# Mutating a nanobody against a pyruvate/ketoisovalerate oxidoreductase domain

The target is a pyruvate/ketoisovalerate oxidoreductase catalytic domain-containing protein.

Target sequence: MNIRFTGFGGQGIILSGVIYGWAAILDNKNAIQTQSYGSSARGGACKCDVIIQDSYIYELVPSGNDILVAFSQPAFEKYKKSLIKNGLLFYDSDLVNIDKFDAESYSISATDIAFKEFGQKLFANIIMLGFLNAKTSIINPEAIEESIRHYVPSKFADTNIKAFKLGMKLN

Starting nanobody, numbered sequentially along the chain: QVQLVESGGGLVQAGDSLRLSCAASGRTGGLRAMGWFRQAPGKERERVASIDLSSGSTDYADSVKGRFTISRDNAKRTLYLQMNTLKPEDTAVYYCAAMLLRMWLYWGQGTQVTVSS

This is the structural model for those sequences.
Amino acid sequence: MNIRFTGFGGQGIILSGVIYGWAAILDNKNAIQTQSYGSSARGGACKCDVIIQDSYIYELVPSGNDILVAFSQPAFEKYKKSLIKNGLLFYDSDLVNIDKFDAESYSISATDIAFKEFGQKLFANIIMLGFLNAKTSIINPEAIEESIRHYVPSKFADTNIKAFKLGMKLN
Amino acid sequence: QVQLVESGGGLVQAGDSLRLSCAASGRTGGLRAMGWFRQAPGKERERVASIDLSSGSTDYADSVKGRFTISRDNAKRTLYLQMNTLKPEDTAVYYCAAMLLRMWLYWGQGTQVTVSS
């Protein structure tokens, strides 16, 4: 399973990948996480890849992304071709217009929901993690909550857990 | 969100047949394959049989080839494993599994098959 989180720097793209990769380890899976920051020549897009494998079965993971998560239009345009045939696209509908892109896709207004529910747009990435995991059930939700508590400052942990849980309830 | 529930396991004698069933419920996009795996005590879990959901192509472990048949009923969302000419070495917990995209992600609770001499 190869998952790519994409967007601009400051949208918590790397944090989303780190949280999800560690949650996979807590859920008794194998995981590898890699990062790449955009340059000014690339419009500042960044990405974080998480490769998750079942601990019972060791198979080589082919190239390309099974799942692409997009938080900006430039990142979507840059990385949309990395999605495999029959792969899944997740995107923030406040920030990305996919037009007629031929992929099975799921979207939420993660930025608007983050602002309305928590007063800050920065929770959009965690809401999207909840939505992604509810649609796919890749990782046990309790492992994701524990990973959030590990990586976010303790004073923000409960708010991020609420954001994650809210994302799991969205359609 | 895919739930898998196995049935049809039990205690049988060598040479007998069993049919395992796996009911699938829920839905995610990107399901590629379904299969049967087994795990004997002290051994690693191994693939027994699989079926590709788009092509219908089947694959079998060498140890069961010619004896076991995987099949699927799309309308009932049910996977079957027909196990013929059972041997004591077929004794294991049998798991139904579904592949999301490129990963065997969804697993049933397992059903015990015991083949006595």
């Amino acid at each position: 399973m190869n998952i790519r989180f994409t967007g601009f720097g400051g949208q918590g793209i790397i944090l989303s990948g780190v949280i999800y990769g560690w949650a996979a380890i807590l859920d008794n899976k194998n995981a590898i996480q890699t990062q790449s920051y955009g340059s000014s020549a690339r419009g500042g897009a960044c990405k974080c890849d998480v490769i998750i494998q079942d601990s019972y079965i060791y198979e080589l993971v082919p190239s390309g992304n099974d799942i692409l998560v997009a938080f900006s239009q430039p990142a979507f345009e840059k990385y949309k071709k990395s999605l495999i045939k029959n792969g899944l696209l997740f995107y923030d509908s406040d920030l990305v217009n996919i037009d007629k892109f031929d992929a099975e896709s799921y979207s939420i207004s993660a930025t608007d929901i983050a602002f309305k529910e928590f007063g800050q747009k920065l929770f959009a990435n965690i809401i999207m993690l909840g939505f992604l995991n509810a649609k796919t059930s890749i990782i046990n939700p309790e492992a994701i909550e524990e990973s959030i508590r590990h990586y976010v400052p303790s004073k923000f942990a409960d708010t991020n857990i609420k954001a994650f849980k809210l994302g799991m309830k969205l359609n | 969100q895919v739930q898998l529930v196995e049935s049809g396991g039990g205690l049988v004698q060598a040479g007998d047949s069993l049919r395992l069933s796996c009911a699938a419920s829920g839905r995610t996009g990107g399901l590629r394959a379904m299969g049967w795996f087994r795990q004997a005590p002290g051994k690693e879990r191994e693939r027994v049989a699989s079926i590709d959901l788009s092509s219908g192509s089947t694959d079998y472990a060498d140890s069961v080839k010619g004896r076991f048949t995987i099949s699927r009923d799309n309308a009932k969302r049910t996977l079957y494993l027909q196990m013929n000419t059972l041997k004591p070495e077929d004794t294991a917990v049998y798991y139904c599994a579904a592949m999301l995209l490129r990963m065997w992600l969804y697993w049933g609770q397992g059903t015990q098959v015991t083949v006595s001499s």

Every structure here, and every verdict on binding, comes from a computed prediction rather than a measurement.

Step 1. M103S shortens a CDR3 methionine that lies against target M1, K29, I52, Q53 and D54. The mutant outperforms the starting design in silico and becomes the template. Serine gives up most of those contacts but hydrogen-bonds to the backbone of target M1. Nearby, binder L100 reaches target I138 and binder L105 reaches M1, although binder R102 loses some contact. A small polar residue may let the loop settle more closely.

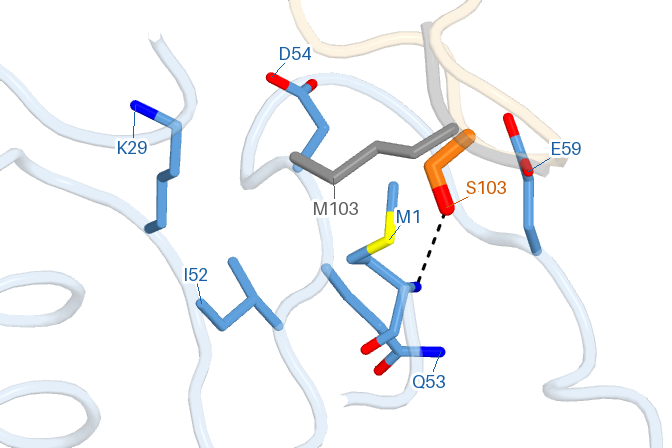
M103S beside target M1, K29, I52 and D54, with the old side chain gray, the new one orange and target residues blue. Each close-up shows one of several predicted models, with close polar atoms joined by dashes; some don't hold up in repeat predictions, and the text doesn't count them.

Step 2. S103L+Y106F changes that serine along with a binder tyrosine that touches target S137 and hydrogen-bonds to the T136 backbone. Predicted affinity is far lower, and no reliable pose emerges. Both mutations remove a hydroxyl, but their effects cannot be separated.

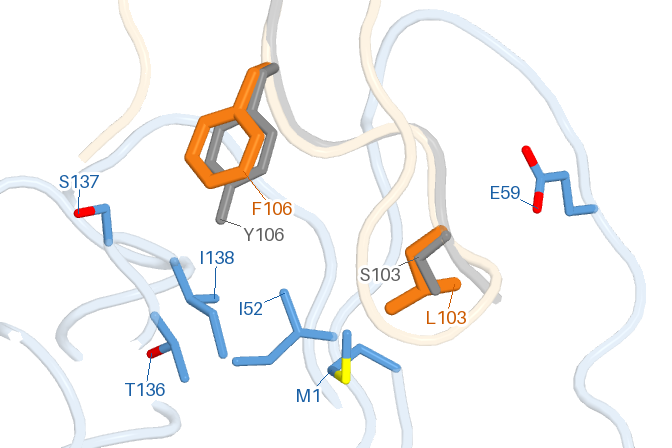
S103L+Y106F overlaid on the template's pose, near target M1, I52, T136 and S137.

Step 3. L101F puts an aromatic ring in place of a CDR3 leucine nestled among target M1, D66, I67 and L88. The predicted effect is strongly negative, leaving no trustworthy bound structure. This largely hydrophobic site probably has room for leucine but not for a bigger, rigid ring.

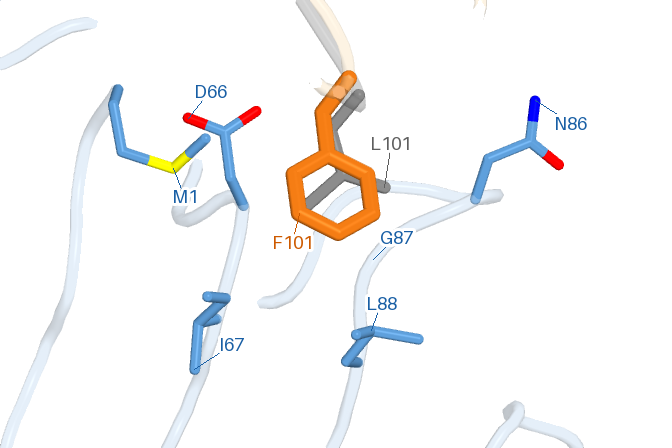
L101F among target M1, D66, I67 and L88.

Step 4. L100M+L105Y replaces the CDR3 leucines that rest on target M1, of which L100 also touches I138. The pair underperforms badly in silico and cannot be placed with confidence. A more flexible methionine or a bulkier tyrosine could each upset the packing around M1.

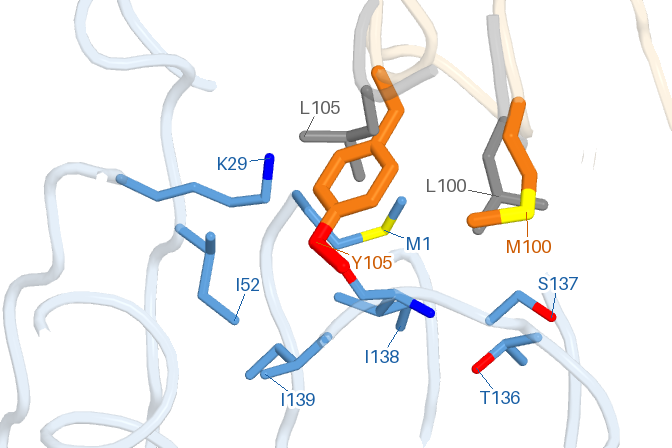
L100M+L105Y near target M1, K29, T136 and I138.

Step 5. G29K+S103L combines a change at a CDR1 glycine, which has no consistent target contact, with replacement of the serine bonded to target M1. This variant is expected to be a weaker binder than the template. The lysine finds no stable partner. L103 touches target M1, Q53 and D54 but lacks the hydrogen bond, while binder L100 and L105 lose their packing. That largely reverses the changes of step 1, making the leucine the likelier cause.

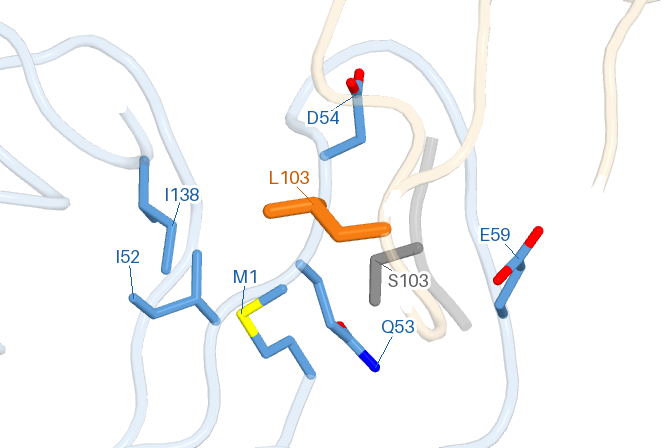
S103L beside target M1, Q53 and D54.

Step 6. L100W+L105K returns to the leucines on target M1 and I138, this time with a large ring and a positive charge. Predicted affinity falls sharply, and the model finds no convincing pose. Tryptophan may crowd the site, or lysine may be repelled by nearby target K29.

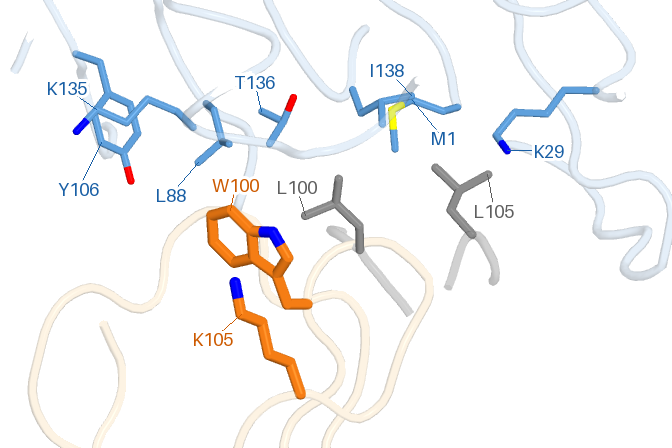
L100W+L105K near target M1, K29, L88 and I138.

Step 7. R102N+Y106K alters the tyrosine by target T136 and S137, together with a CDR3 arginine. That arginine forms a salt bridge with target D66, hydrogen-bonds to the S63 and G64 backbone, and leans on P62 and I84. The predicted effect is heavily negative, with no dependable pose. Asparagine has neither arginine's reach nor its charge, a plausible cause, though the lysine may contribute.

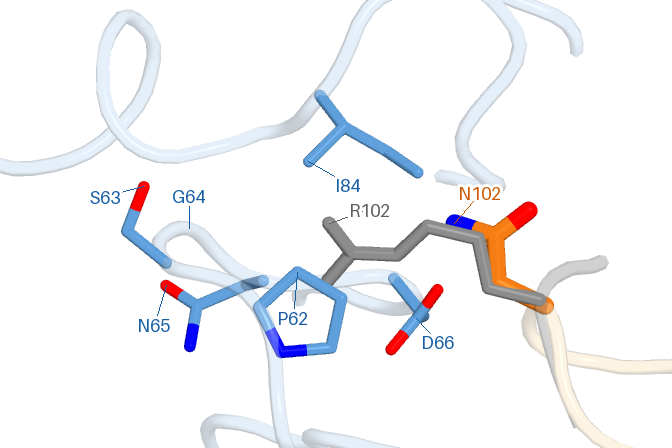
R102N overlaid on the template's pose, near target P62, S63, G64, D66 and I84.

Step 8. L101I+S103G reshapes the leucine facing target I67 and L88 and strips the side chain from the serine on M1. The variant is expected to be a much weaker binder, and its placement is uncertain. Isoleucine branches closer to the backbone and may fit differently, while glycine could loosen the loop.

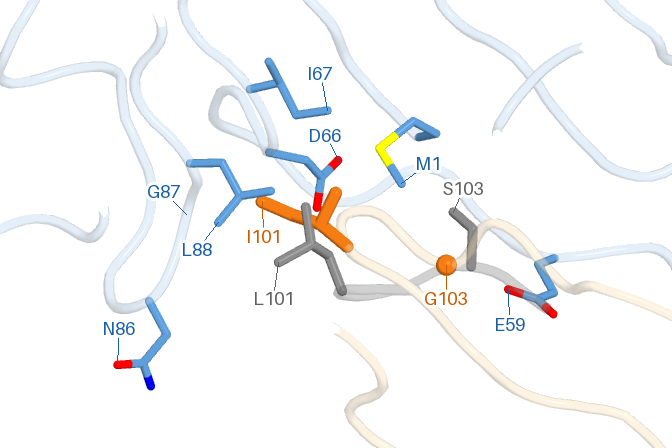
L101I+S103G overlaid on the template's pose, near target M1, D66, I67 and L88.

Step 9. G29K+L105H changes the CDR1 glycine, still without a steady partner, and the leucine touching target M1. Predicted affinity is higher, so both mutations enter the template. H105 lies against target K29 and I138 and hydrogen-bonds to the I138 backbone. Binder K29 now meets target Y106 and K135, forming a backbone-to-backbone hydrogen bond with the latter. The same lysine made no steady contact in step 5, so its role seems to depend on context, and either mutation could account for the gain.

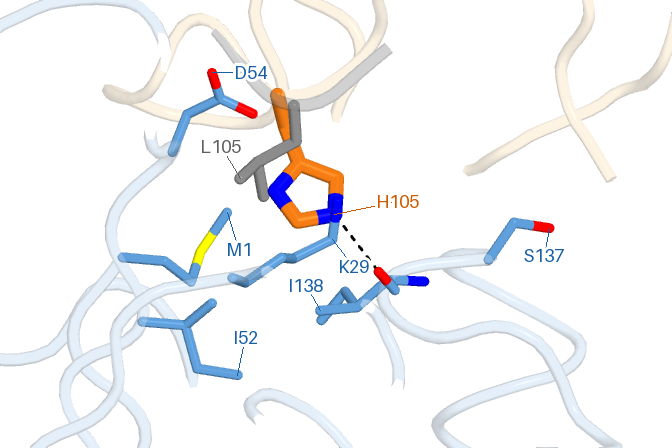
L105H beside target M1, K29 and I138.

Step 10. L101F is applied to the updated template, where the leucine contacts target M1, D66, I67, G87 and L88. It underperforms by a wide margin in silico, again without a credible pose. The same result in a second background supports a size or shape limit here.

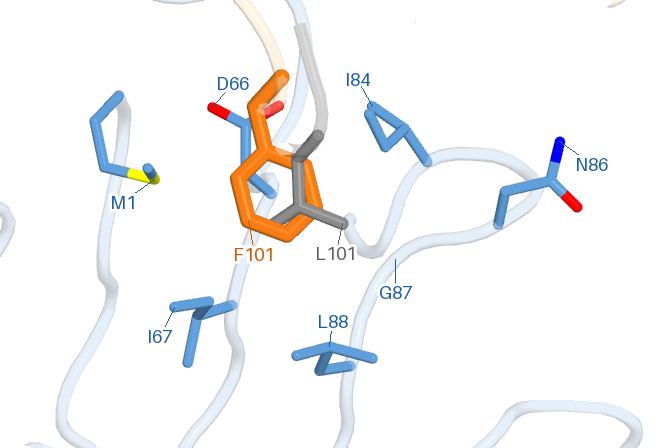
L101F among target M1, D66, I67, G87 and L88.

Step 11. Y106T trims the binder tyrosine that touches target S137 and bonds to the T136 backbone. Predicted affinity is essentially unchanged, and the template keeps its tyrosine. Threonine makes no lasting target contact, so the tyrosine's interactions appear dispensable in this background. That hints that the other mutations mattered more in steps 2 and 7.

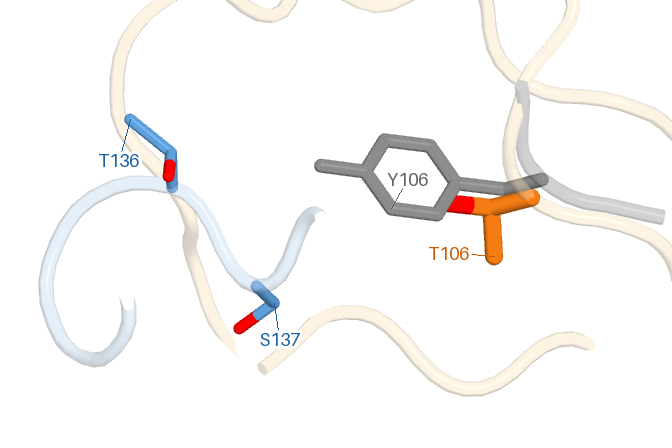
Y106T near target T136 and S137.

Step 12. G30T+L101N changes a CDR1 glycine that only grazes target L88, plus the leucine seated against I67 and L88. The predicted effect is severely negative, and no clear binding mode remains. Putting a polar amide in a greasy site is the likely problem, although threonine is not tested alone.

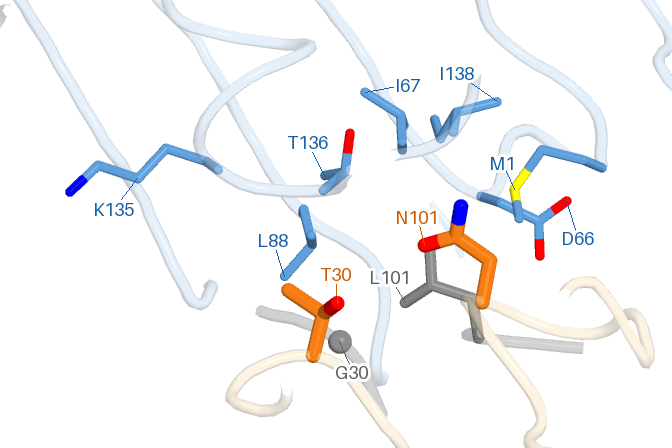
G30T+L101N overlaid on the template's pose, near target M1, I67, L88 and T136.

Step 13. W104H shrinks the CDR3 tryptophan resting on target I57. The mutant is expected to be a far weaker binder and yields no reliable complex. Histidine offers less hydrophobic surface to cover I57. The contacts alone hardly explain so large a loss, and tryptophan may also support the loop's shape.

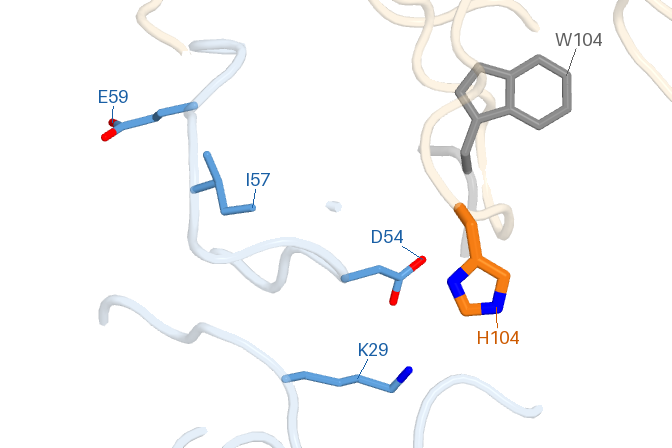
W104H near target D54, I57 and E59.

Step 14. G30F+Y106Q replaces the glycine at the edge of target L88 and the binder tyrosine next to T136 and S137. The pair outperforms the template in silico and is carried forward. F30 packs against target L88, Y106 and T136, while Q106 merely brushes S137. Binder T28 and K29 lose their hydrogen bonds to the target backbone around K135, but that lysine gains one to target Y106, and binder Q1 reaches target S137. Given step 11, the new aromatic packing probably drives the gain, though it is not isolated.

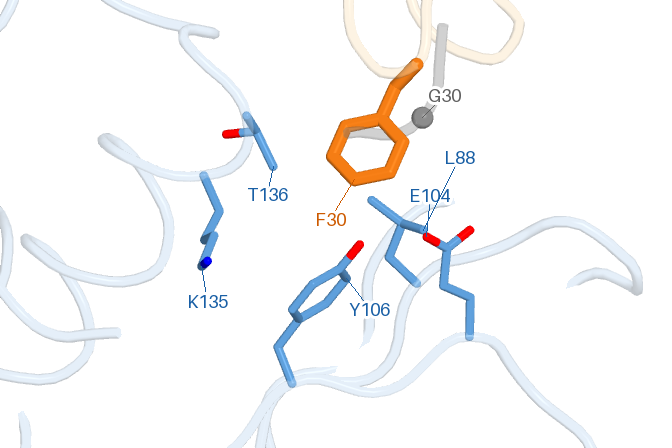
G30F beside target L88, Y106 and T136.

Step 15. F30W+H105K enlarges the ring on target L88, Y106 and T136, and swaps out the histidine that contacts and hydrogen-bonds to target K29 and I138. Predicted affinity is much lower, with no well-defined pose. Tryptophan may be too large, or lysine may sit poorly beside the positive charge of target K29, as suspected in step 6.

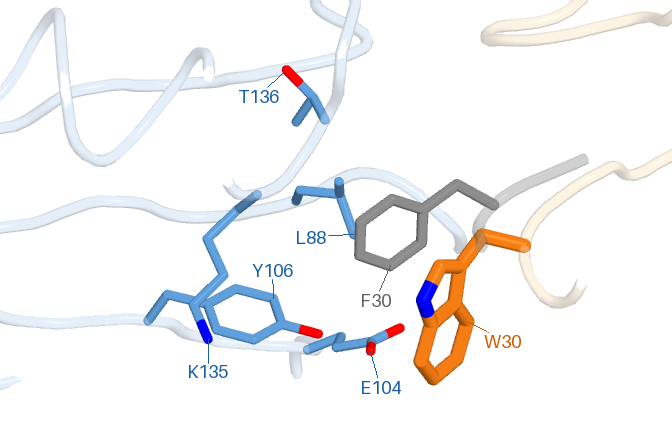
F30W overlaid on the template's pose, near target L88, Y106 and T136.

The best design overall comes from step 14 and carries G29K+G30F+M103S+L105H+Y106Q. Its predicted affinity is far higher than the starting nanobody's, although confidence in the modelled interface is only moderate.

Final sequence: QVQLVESGGGLVQAGDSLRLSCAASGRTKFLRAMGWFRQAPGKERERVASIDLSSGSTDYADSVKGRFTISRDNAKRTLYLQMNTLKPEDTAVYYCAAMLLRSWHQWGQGTQVTVSS

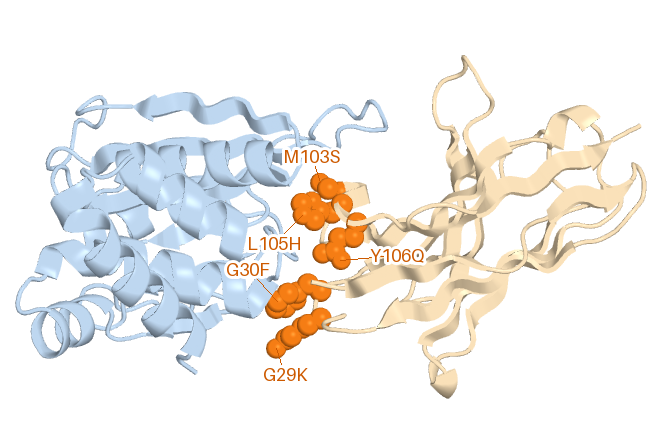
The final complex, with the target pale blue, the binder pale orange and side chains that differ from the start as orange spheres.

The predictions favor a CDR3 that pairs closely fitted hydrophobic side chains with hydrogen bonds to the target's backbone. The clearest single-mutation evidence supports leucine at binder position 101 against target I67 and L88, a small polar serine at 103 against M1, and tryptophan at 104 over I57. Binder framework residues F37, R45 and W107 also cover I57, but are not varied.

Paired mutations give less certain support for binder L100 on target M1 and I138, and for the long, charged R102 reaching target D66. They also favor histidine at 105 by target K29 and I138, and CDR1 contact with the surface around target Y106, through phenylalanine at 30 and perhaps lysine at 29. Binder position 106 seems to need no aromatic ring.

The predictions argue most directly against phenylalanine at binder position 101, histidine at 104 and a return to methionine at 103. Leucine at 103, lysine at 105, asparagine at 101 or 102, and tryptophan at 30 or 100 also look best avoided, though each appears only alongside another mutation.